User: The target is a DUF7683 domain-containing protein from Bacteroidota.

Target sequence: METEVQRLISWFDKETDSLISEYNIEVLISLDELKTIFDPYPDDPLMYMVYDISPEIGVSLNKYFPFSFDFEKYSYQLDCFTAGT

Starting nanobody, numbered sequentially: QVQLQESGGGLVQAGGSLRLSCAASGSISNIVLMGWYRQAPGKEREFVAGIDFLGTLAYADSVKGRFTISRDNAKNTVYLQMNSLKPEDTAVYYCAVLERVLTPSGRYRPSNEYYWGQGTQVTVSS

Advisor: Every structure and outcome here is a computational prediction, with no assay behind it.

User: The binder's Arg100, in CDR3, hydrogen-bonds to target Thr82. Is the Arg100→Thr variant expected to keep, gain or lose binding?

Advisor: It is likely to keep it. The threonine only grazes Thr82, but binder Tyr108 adds a backbone hydrogen bond to that residue and binder Val32 settles against target Tyr48. These may offset the lost bond. The starting sequence remains the working design.

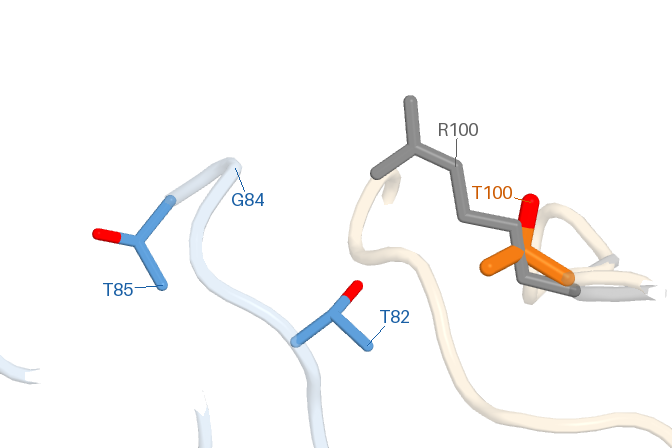
Arg100→Thr near target Thr82, Gly84 and Thr85, with the old side chain gray, the new one orange and target residues blue. In every panel, a dashed line is a polar contact in that particular model; the text goes by what most predictions agree on, which may be fewer bonds.

User: Val32, in CDR1, just brushes target Tyr48 and Thr82. Should Val32→Trp be avoided?

Advisor: Not necessarily; it is predicted to be neutral. The large ring reaches target Val5, Tyr48, Phe81 and Thr82, but binder Asp52, Leu98 and Pro110 each give up a contact. Tryptophan seems to redistribute the packing without improving it, so Val32 stays.

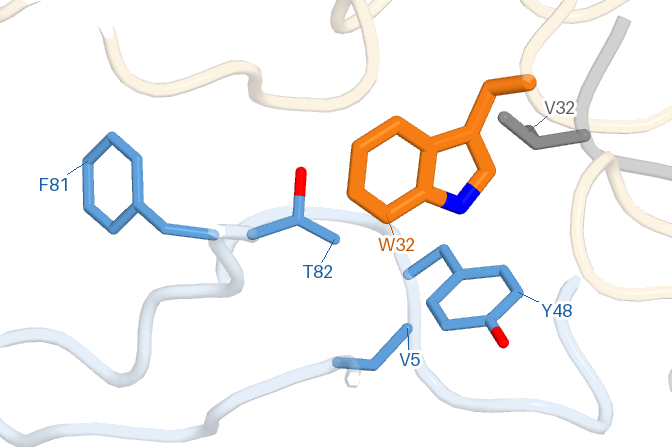
Val32→Trp with target Val5, Tyr48, Phe81 and Thr82.

User: Arg107, in CDR3, forms a salt bridge with target Glu22 and lies against Phe81. Is binding lower or higher after Arg107→Gly?

Advisor: Much lower, by prediction. No reliable bound arrangement emerges, so there are no new contacts to read. Glycine offers neither a charge for Glu22 nor a side chain to cover Phe81, and it may also loosen the loop.

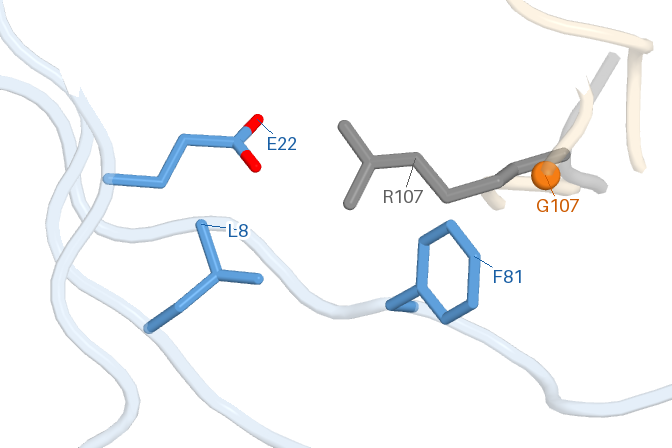
Arg107→Gly with target Leu8, Glu22 and Phe81.

User: Nearby, binder Arg109 pairs with target Asp79, hydrogen-bonds to the Tyr48 backbone and rests on Phe81. Would you keep the Arg109→His variant or drop it?

Advisor: Drop it; predicted binding suffers, and the binder's placement becomes uncertain. Histidine is shorter and mostly uncharged at neutral pH, so it is probably a poor partner for Asp79.

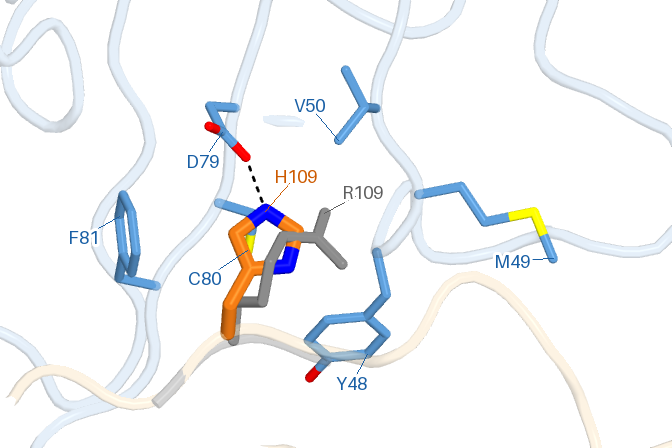
Arg109→His with target Tyr48, Asp79 and Phe81.

User: Leu98, early in CDR3, sits against target Tyr48. What is expected of Leu98→Phe?

Advisor: It is likely to lose binding. The complex is too uncertain to show why. Two aromatic rings can pair well, but the larger, stiffer phenylalanine may not fit the space leucine occupies.

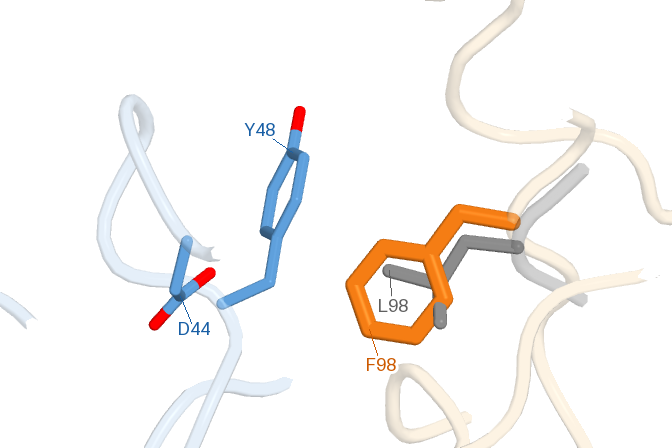
Leu98→Phe with target Asp44 and Tyr48.

User: Back at Arg107, with its contacts to target Glu22 and Phe81, should Arg107→Leu be avoided?

Advisor: Yes, predicted binding drops, and no dependable binding geometry appears. Leucine could in principle cover Phe81, but it cannot pair with Glu22. A hydrophobic side chain alone seems insufficient.

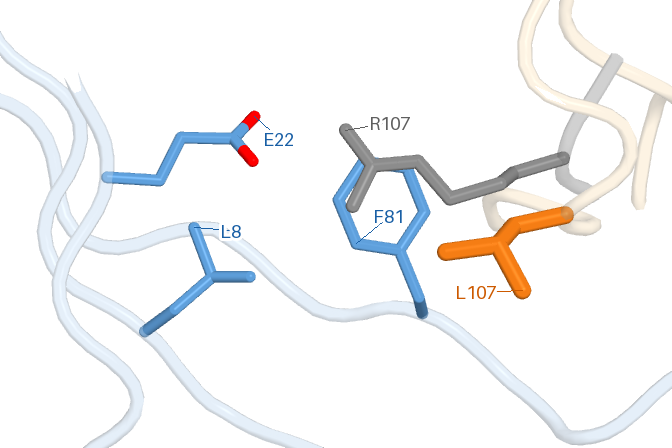
Arg107→Leu with target Leu8, Glu22 and Phe81.

User: Is binding lower or higher after Arg109→Ile, at the position that meets target Tyr48, Asp79 and Phe81?

Advisor: It is computed to be far lower, with the docking left unresolved. Isoleucine has no side-chain charge or hydrogen-bond donor. Together with the histidine result, this suggests that the site needs arginine's reach and positive charge.

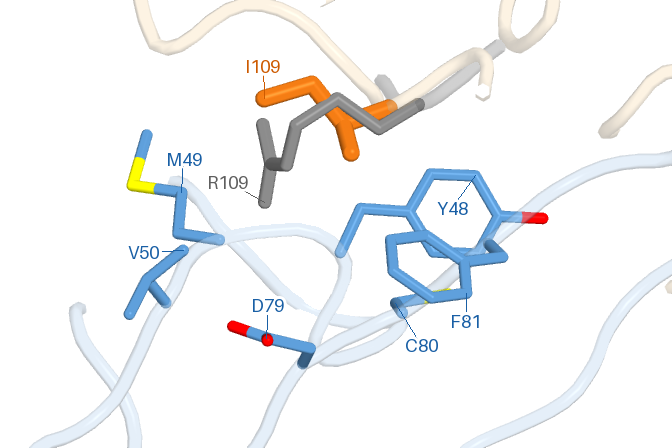
Arg109→Ile with target Tyr48, Asp79 and Phe81.

User: Ala58, in CDR2, nestles against target Pro45 and Leu46. Would you keep or drop Ala58→Thr?

Advisor: Drop it; modelled binding weakens. There is no trustworthy structure to inspect, but threonine adds a branch and a hydroxyl beside two nonpolar residues, where there may be room for little more than a methyl group.

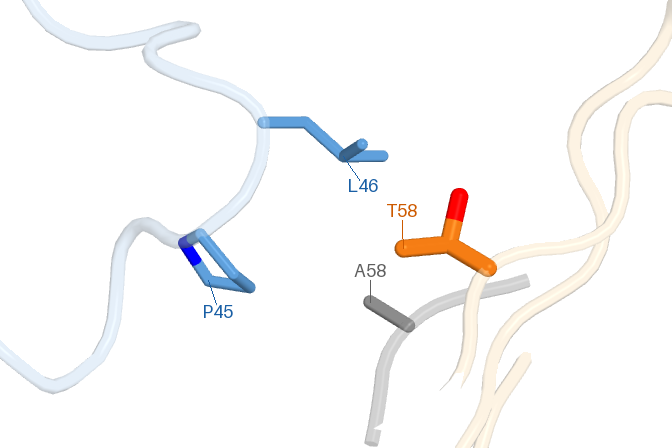
Ala58→Thr with target Pro45 and Leu46.

User: Is Arg107→Tyr, replacing the partner of target Glu22 and Phe81, expected to keep, gain or lose binding?

Advisor: It is likely to lose binding, and the binder is not placed with confidence. Tyrosine offers a ring and a hydroxyl, but these apparently cannot stand in for arginine's salt bridge. The working design is still the starting sequence.

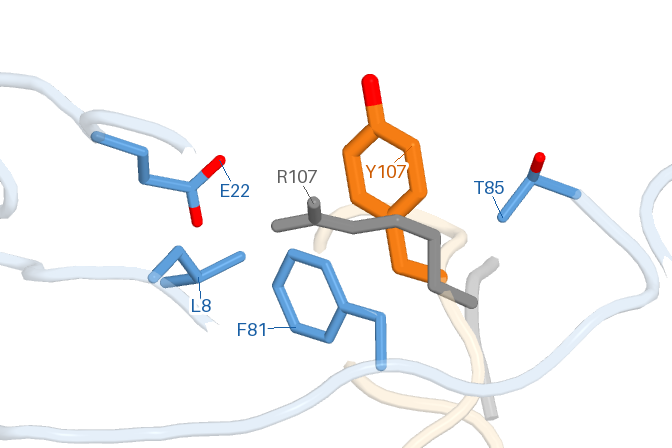
Arg107→Tyr with target Leu8, Glu22, Phe81 and Thr85.

User: Leu33, in CDR1, makes only glancing contact with target Leu46. Should Leu33→Phe be avoided?

Advisor: No, it boosts predicted binding. The phenylalanine lies against both Pro45 and Leu46 on this target loop. Its broad face probably covers nonpolar surface that leucine hardly reaches. The working design now carries Phe33.

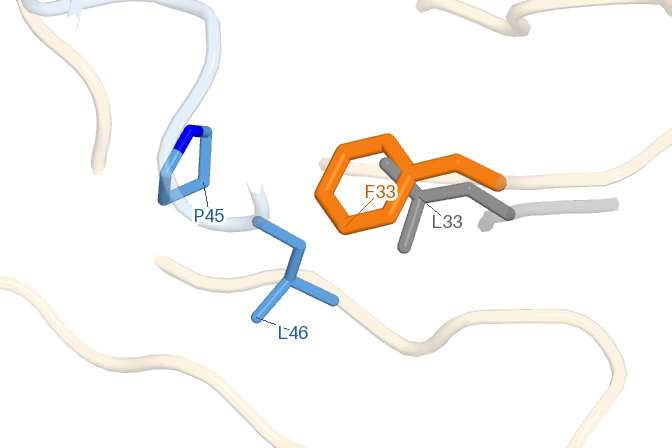
Leu33→Phe with target Pro45 and Leu46.

User: Phe53, in CDR2, contacts target Val5 and Thr82. Is binding lower or higher after Phe53→Ser?

Advisor: Neither; the prediction is essentially the same. Serine trades that packing for a hydrogen bond to target Glu4. Elsewhere in the binder, Tyr108 and Arg109 gain hydrogen bonds, while Arg100 loses its bonds to target Thr82 and Ala83. The exchanges seem to balance, and Phe53 stays.

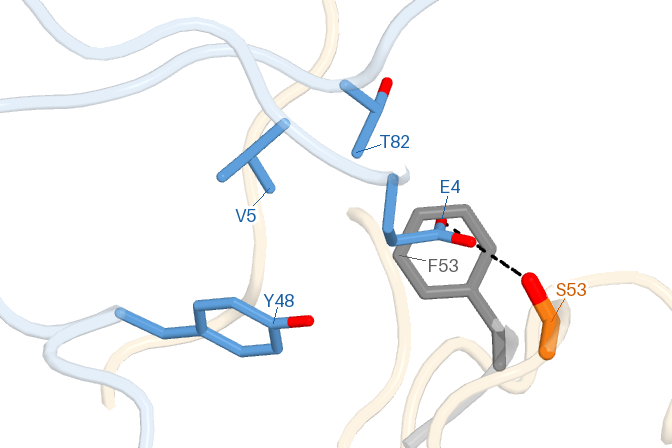
Phe53→Ser with target Glu4, Val5, Tyr48 and Thr82.

User: Thr103, in CDR3, skims target Phe81. Would you keep the Thr103→Leu variant or drop it?

Advisor: Either way; predicted binding doesn't shift appreciably. Leucine makes fuller contact with Phe81, but that may add little when binder Arg107 and Arg109 already lie against it. The working design retains Thr103.

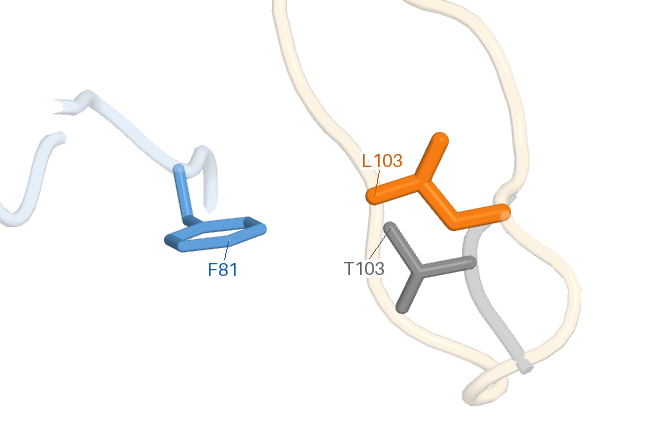
Thr103→Leu with target Phe81.

User: Asp52, in CDR2, touches target Leu46 and Tyr48 and hydrogen-bonds to the latter. What is expected of Asp52→Tyr?

Advisor: It is likely to lose binding. Tyrosine still touches both and reaches target Glu4, to which binder Phe53 and Leu54 form backbone hydrogen bonds. However, the bond to Tyr48 disappears, and binder Phe33 leaves Pro45 and Leu46. The bulky ring seems to disturb more useful contacts than it creates.

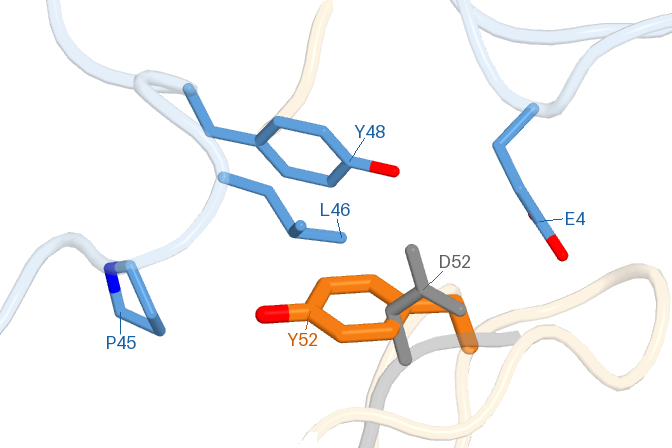
Asp52→Tyr with target Glu4, Pro45, Leu46 and Tyr48.

User: Should Leu98→Thr be avoided, given the leucine's contact with target Tyr48?

Advisor: Yes, computed binding falls. Threonine scarcely reaches Tyr48, and binder Asp52 loses both its packing and its hydrogen bond there, although binder Phe33 gains contact with the ring. Since phenylalanine also fares worse, this spot appears to suit a nonpolar side chain of leucine's size.

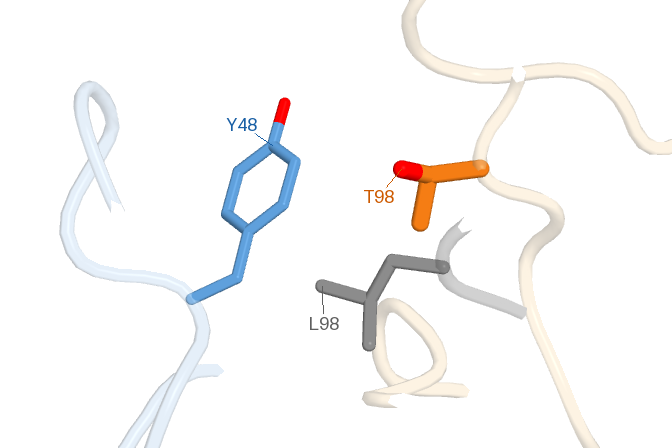
Leu98→Thr with target Tyr48.

User: Tyr114, late in CDR3, hydrogen-bonds to the backbone of target Asp43 and leans on Met49. Is binding lower or higher after Tyr114→Asn?

Advisor: Much higher, in the prediction. Asparagine keeps the bond to Asp43 and gives up Met49. Binder Trp116 now meets Asp43, and binder Val32 and Phe53 close on Tyr48, while binder Ala58 loses touch with Pro45. The smaller side chain may let the surfaces seat better while supplying the same polar link. Asn114 joins Phe33 in the working design.

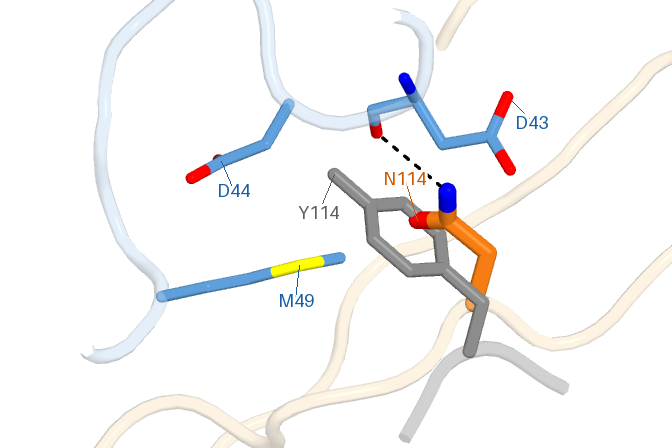
Tyr114→Asn with target Asp43, Asp44 and Met49.

User: In this working design, Arg107 still engages target Glu22 and Phe81. Would you keep or drop Arg107→Gly here?

Advisor: Drop it; predicted binding suffers badly. Glycine makes no consistent contact with the target. The gains from Phe33 and Asn114 apparently cannot make up for losing the arginine.

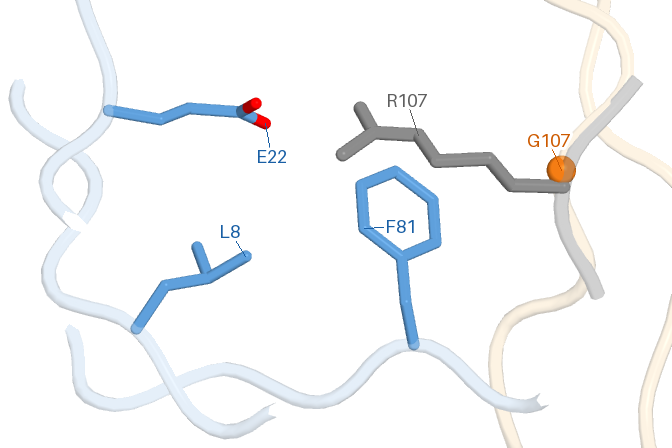
Arg107→Gly with target Leu8, Glu22 and Phe81.

User: Tyr108, in CDR3, shares a backbone-to-backbone hydrogen bond with target Thr82 and lies over Gly84. Is Tyr108→Leu expected to keep, gain or lose binding?

Advisor: It is likely to lose binding. Leucine only brushes target Phe81 and Thr82, and both original contacts vanish. Binder Pro110 picks up Thr82, but binder Phe53 leaves Tyr48. A flat ring may fit against glycine's exposed backbone better than a branched side chain does.

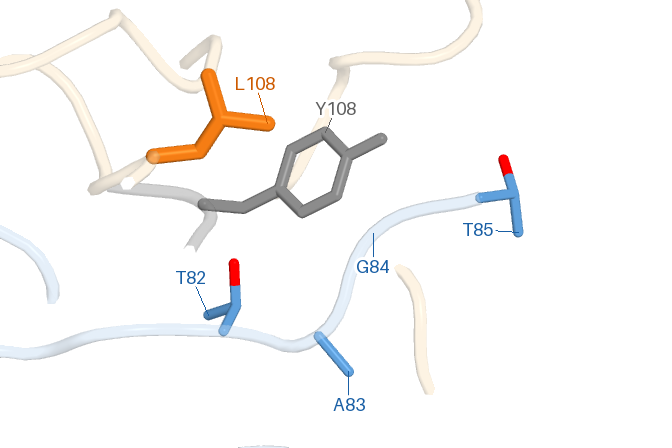
Tyr108→Leu with target Thr82, Ala83, Gly84 and Thr85.

User: Should Arg107→Lys, another change to the residue meeting target Glu22 and Phe81, be avoided?

Advisor: Yes, predicted binding declines. Lysine stays against Phe81 but forms no salt bridge with Glu22, despite its positive charge. Arginine's longer reach and broad guanidinium group probably let it satisfy both partners, which fits every replacement at this position.

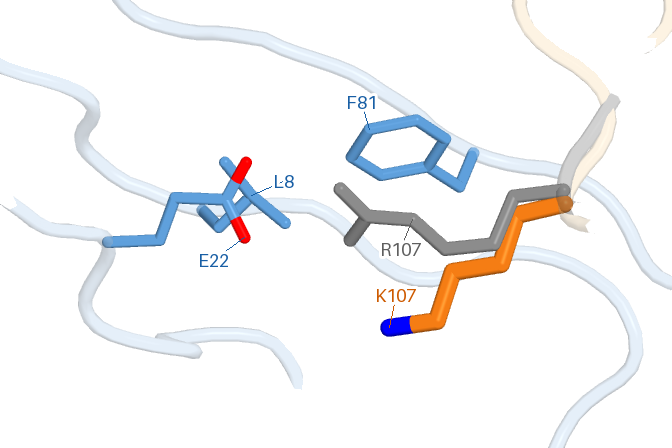
Arg107→Lys with target Leu8, Glu22 and Phe81.

User: Is binding lower or higher after Tyr108→Ser, where the tyrosine bonds to the target's Thr82 backbone and covers Gly84?

Advisor: It is predicted to be far lower. Serine keeps the backbone bond and adds another hydrogen bond to Thr82, but the Gly84 contact is gone. Both Tyr108 replacements lose that contact, suggesting that the ring matters. The contacts alone don't explain why the loss is so large.

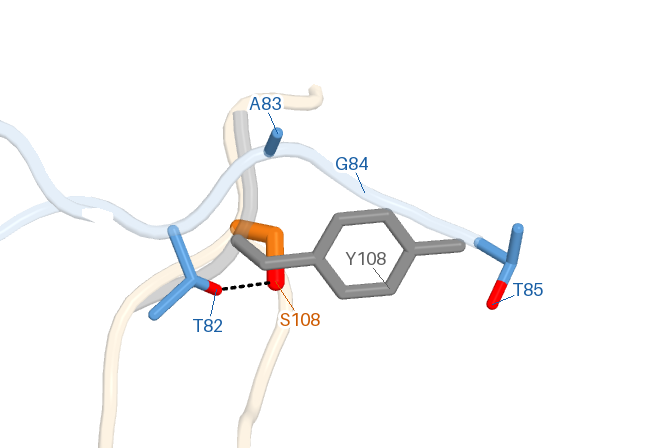
Tyr108→Ser with target Thr82, Ala83, Gly84 and Thr85.

User: Which design comes out best overall?

Advisor: The one carrying Leu33→Phe/Tyr114→Asn. It is predicted to bind far better than the start, and its interface is modelled with confidence.

Final sequence: QVQLQESGGGLVQAGGSLRLSCAASGSISNIVFMGWYRQAPGKEREFVAGIDFLGTLAYADSVKGRFTISRDNAKNTVYLQMNSLKPEDTAVYYCAVLERVLTPSGRYRPSNENYWGQGTQVTVSS

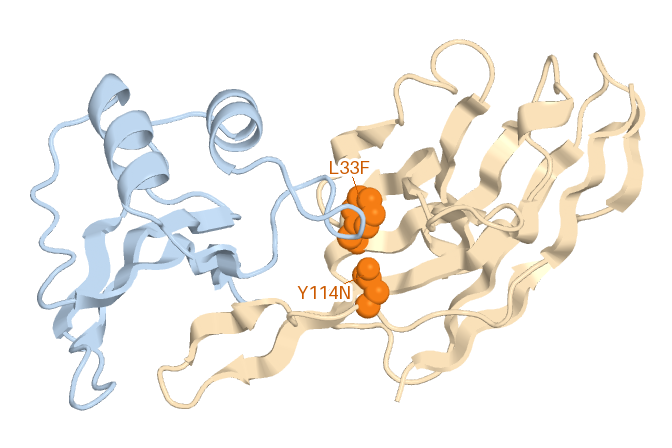
The whole final complex, with the target pale blue, the binder pale orange and the side chains that differ from the start as orange spheres.

User: What does this target want from a binder?

Advisor: The predictions favor arginines at binder positions 107 and 109, pairing with target Glu22 and Asp79 while both rest on Phe81. Between them, they favor Tyr108, whose backbone bonds to target Thr82 and whose ring covers Gly84.

Along the target loop from Asp43 to Tyr48, they favor side chains matched to the available space. That means an aromatic Phe33 on Pro45 and Leu46, a small Ala58 beside Leu46, a compact Asp52 hydrogen-bonding to Tyr48, and a medium-sized, nonpolar Leu98 against the same ring. A short, polar Asn114 suits the Asp43 backbone, alongside the binder's framework residues Tyr37 and Trp116.

Binder positions 32, 53, 100 and 103 each tolerate the one change tried, without a clear gain. The predictions argue against replacing either key arginine, even with lysine at 107, removing the ring at 108, enlarging 52 or 58, or making 98 bulkier or smaller and polar. Extra contacts seem to offer little when they displace ones that already fit.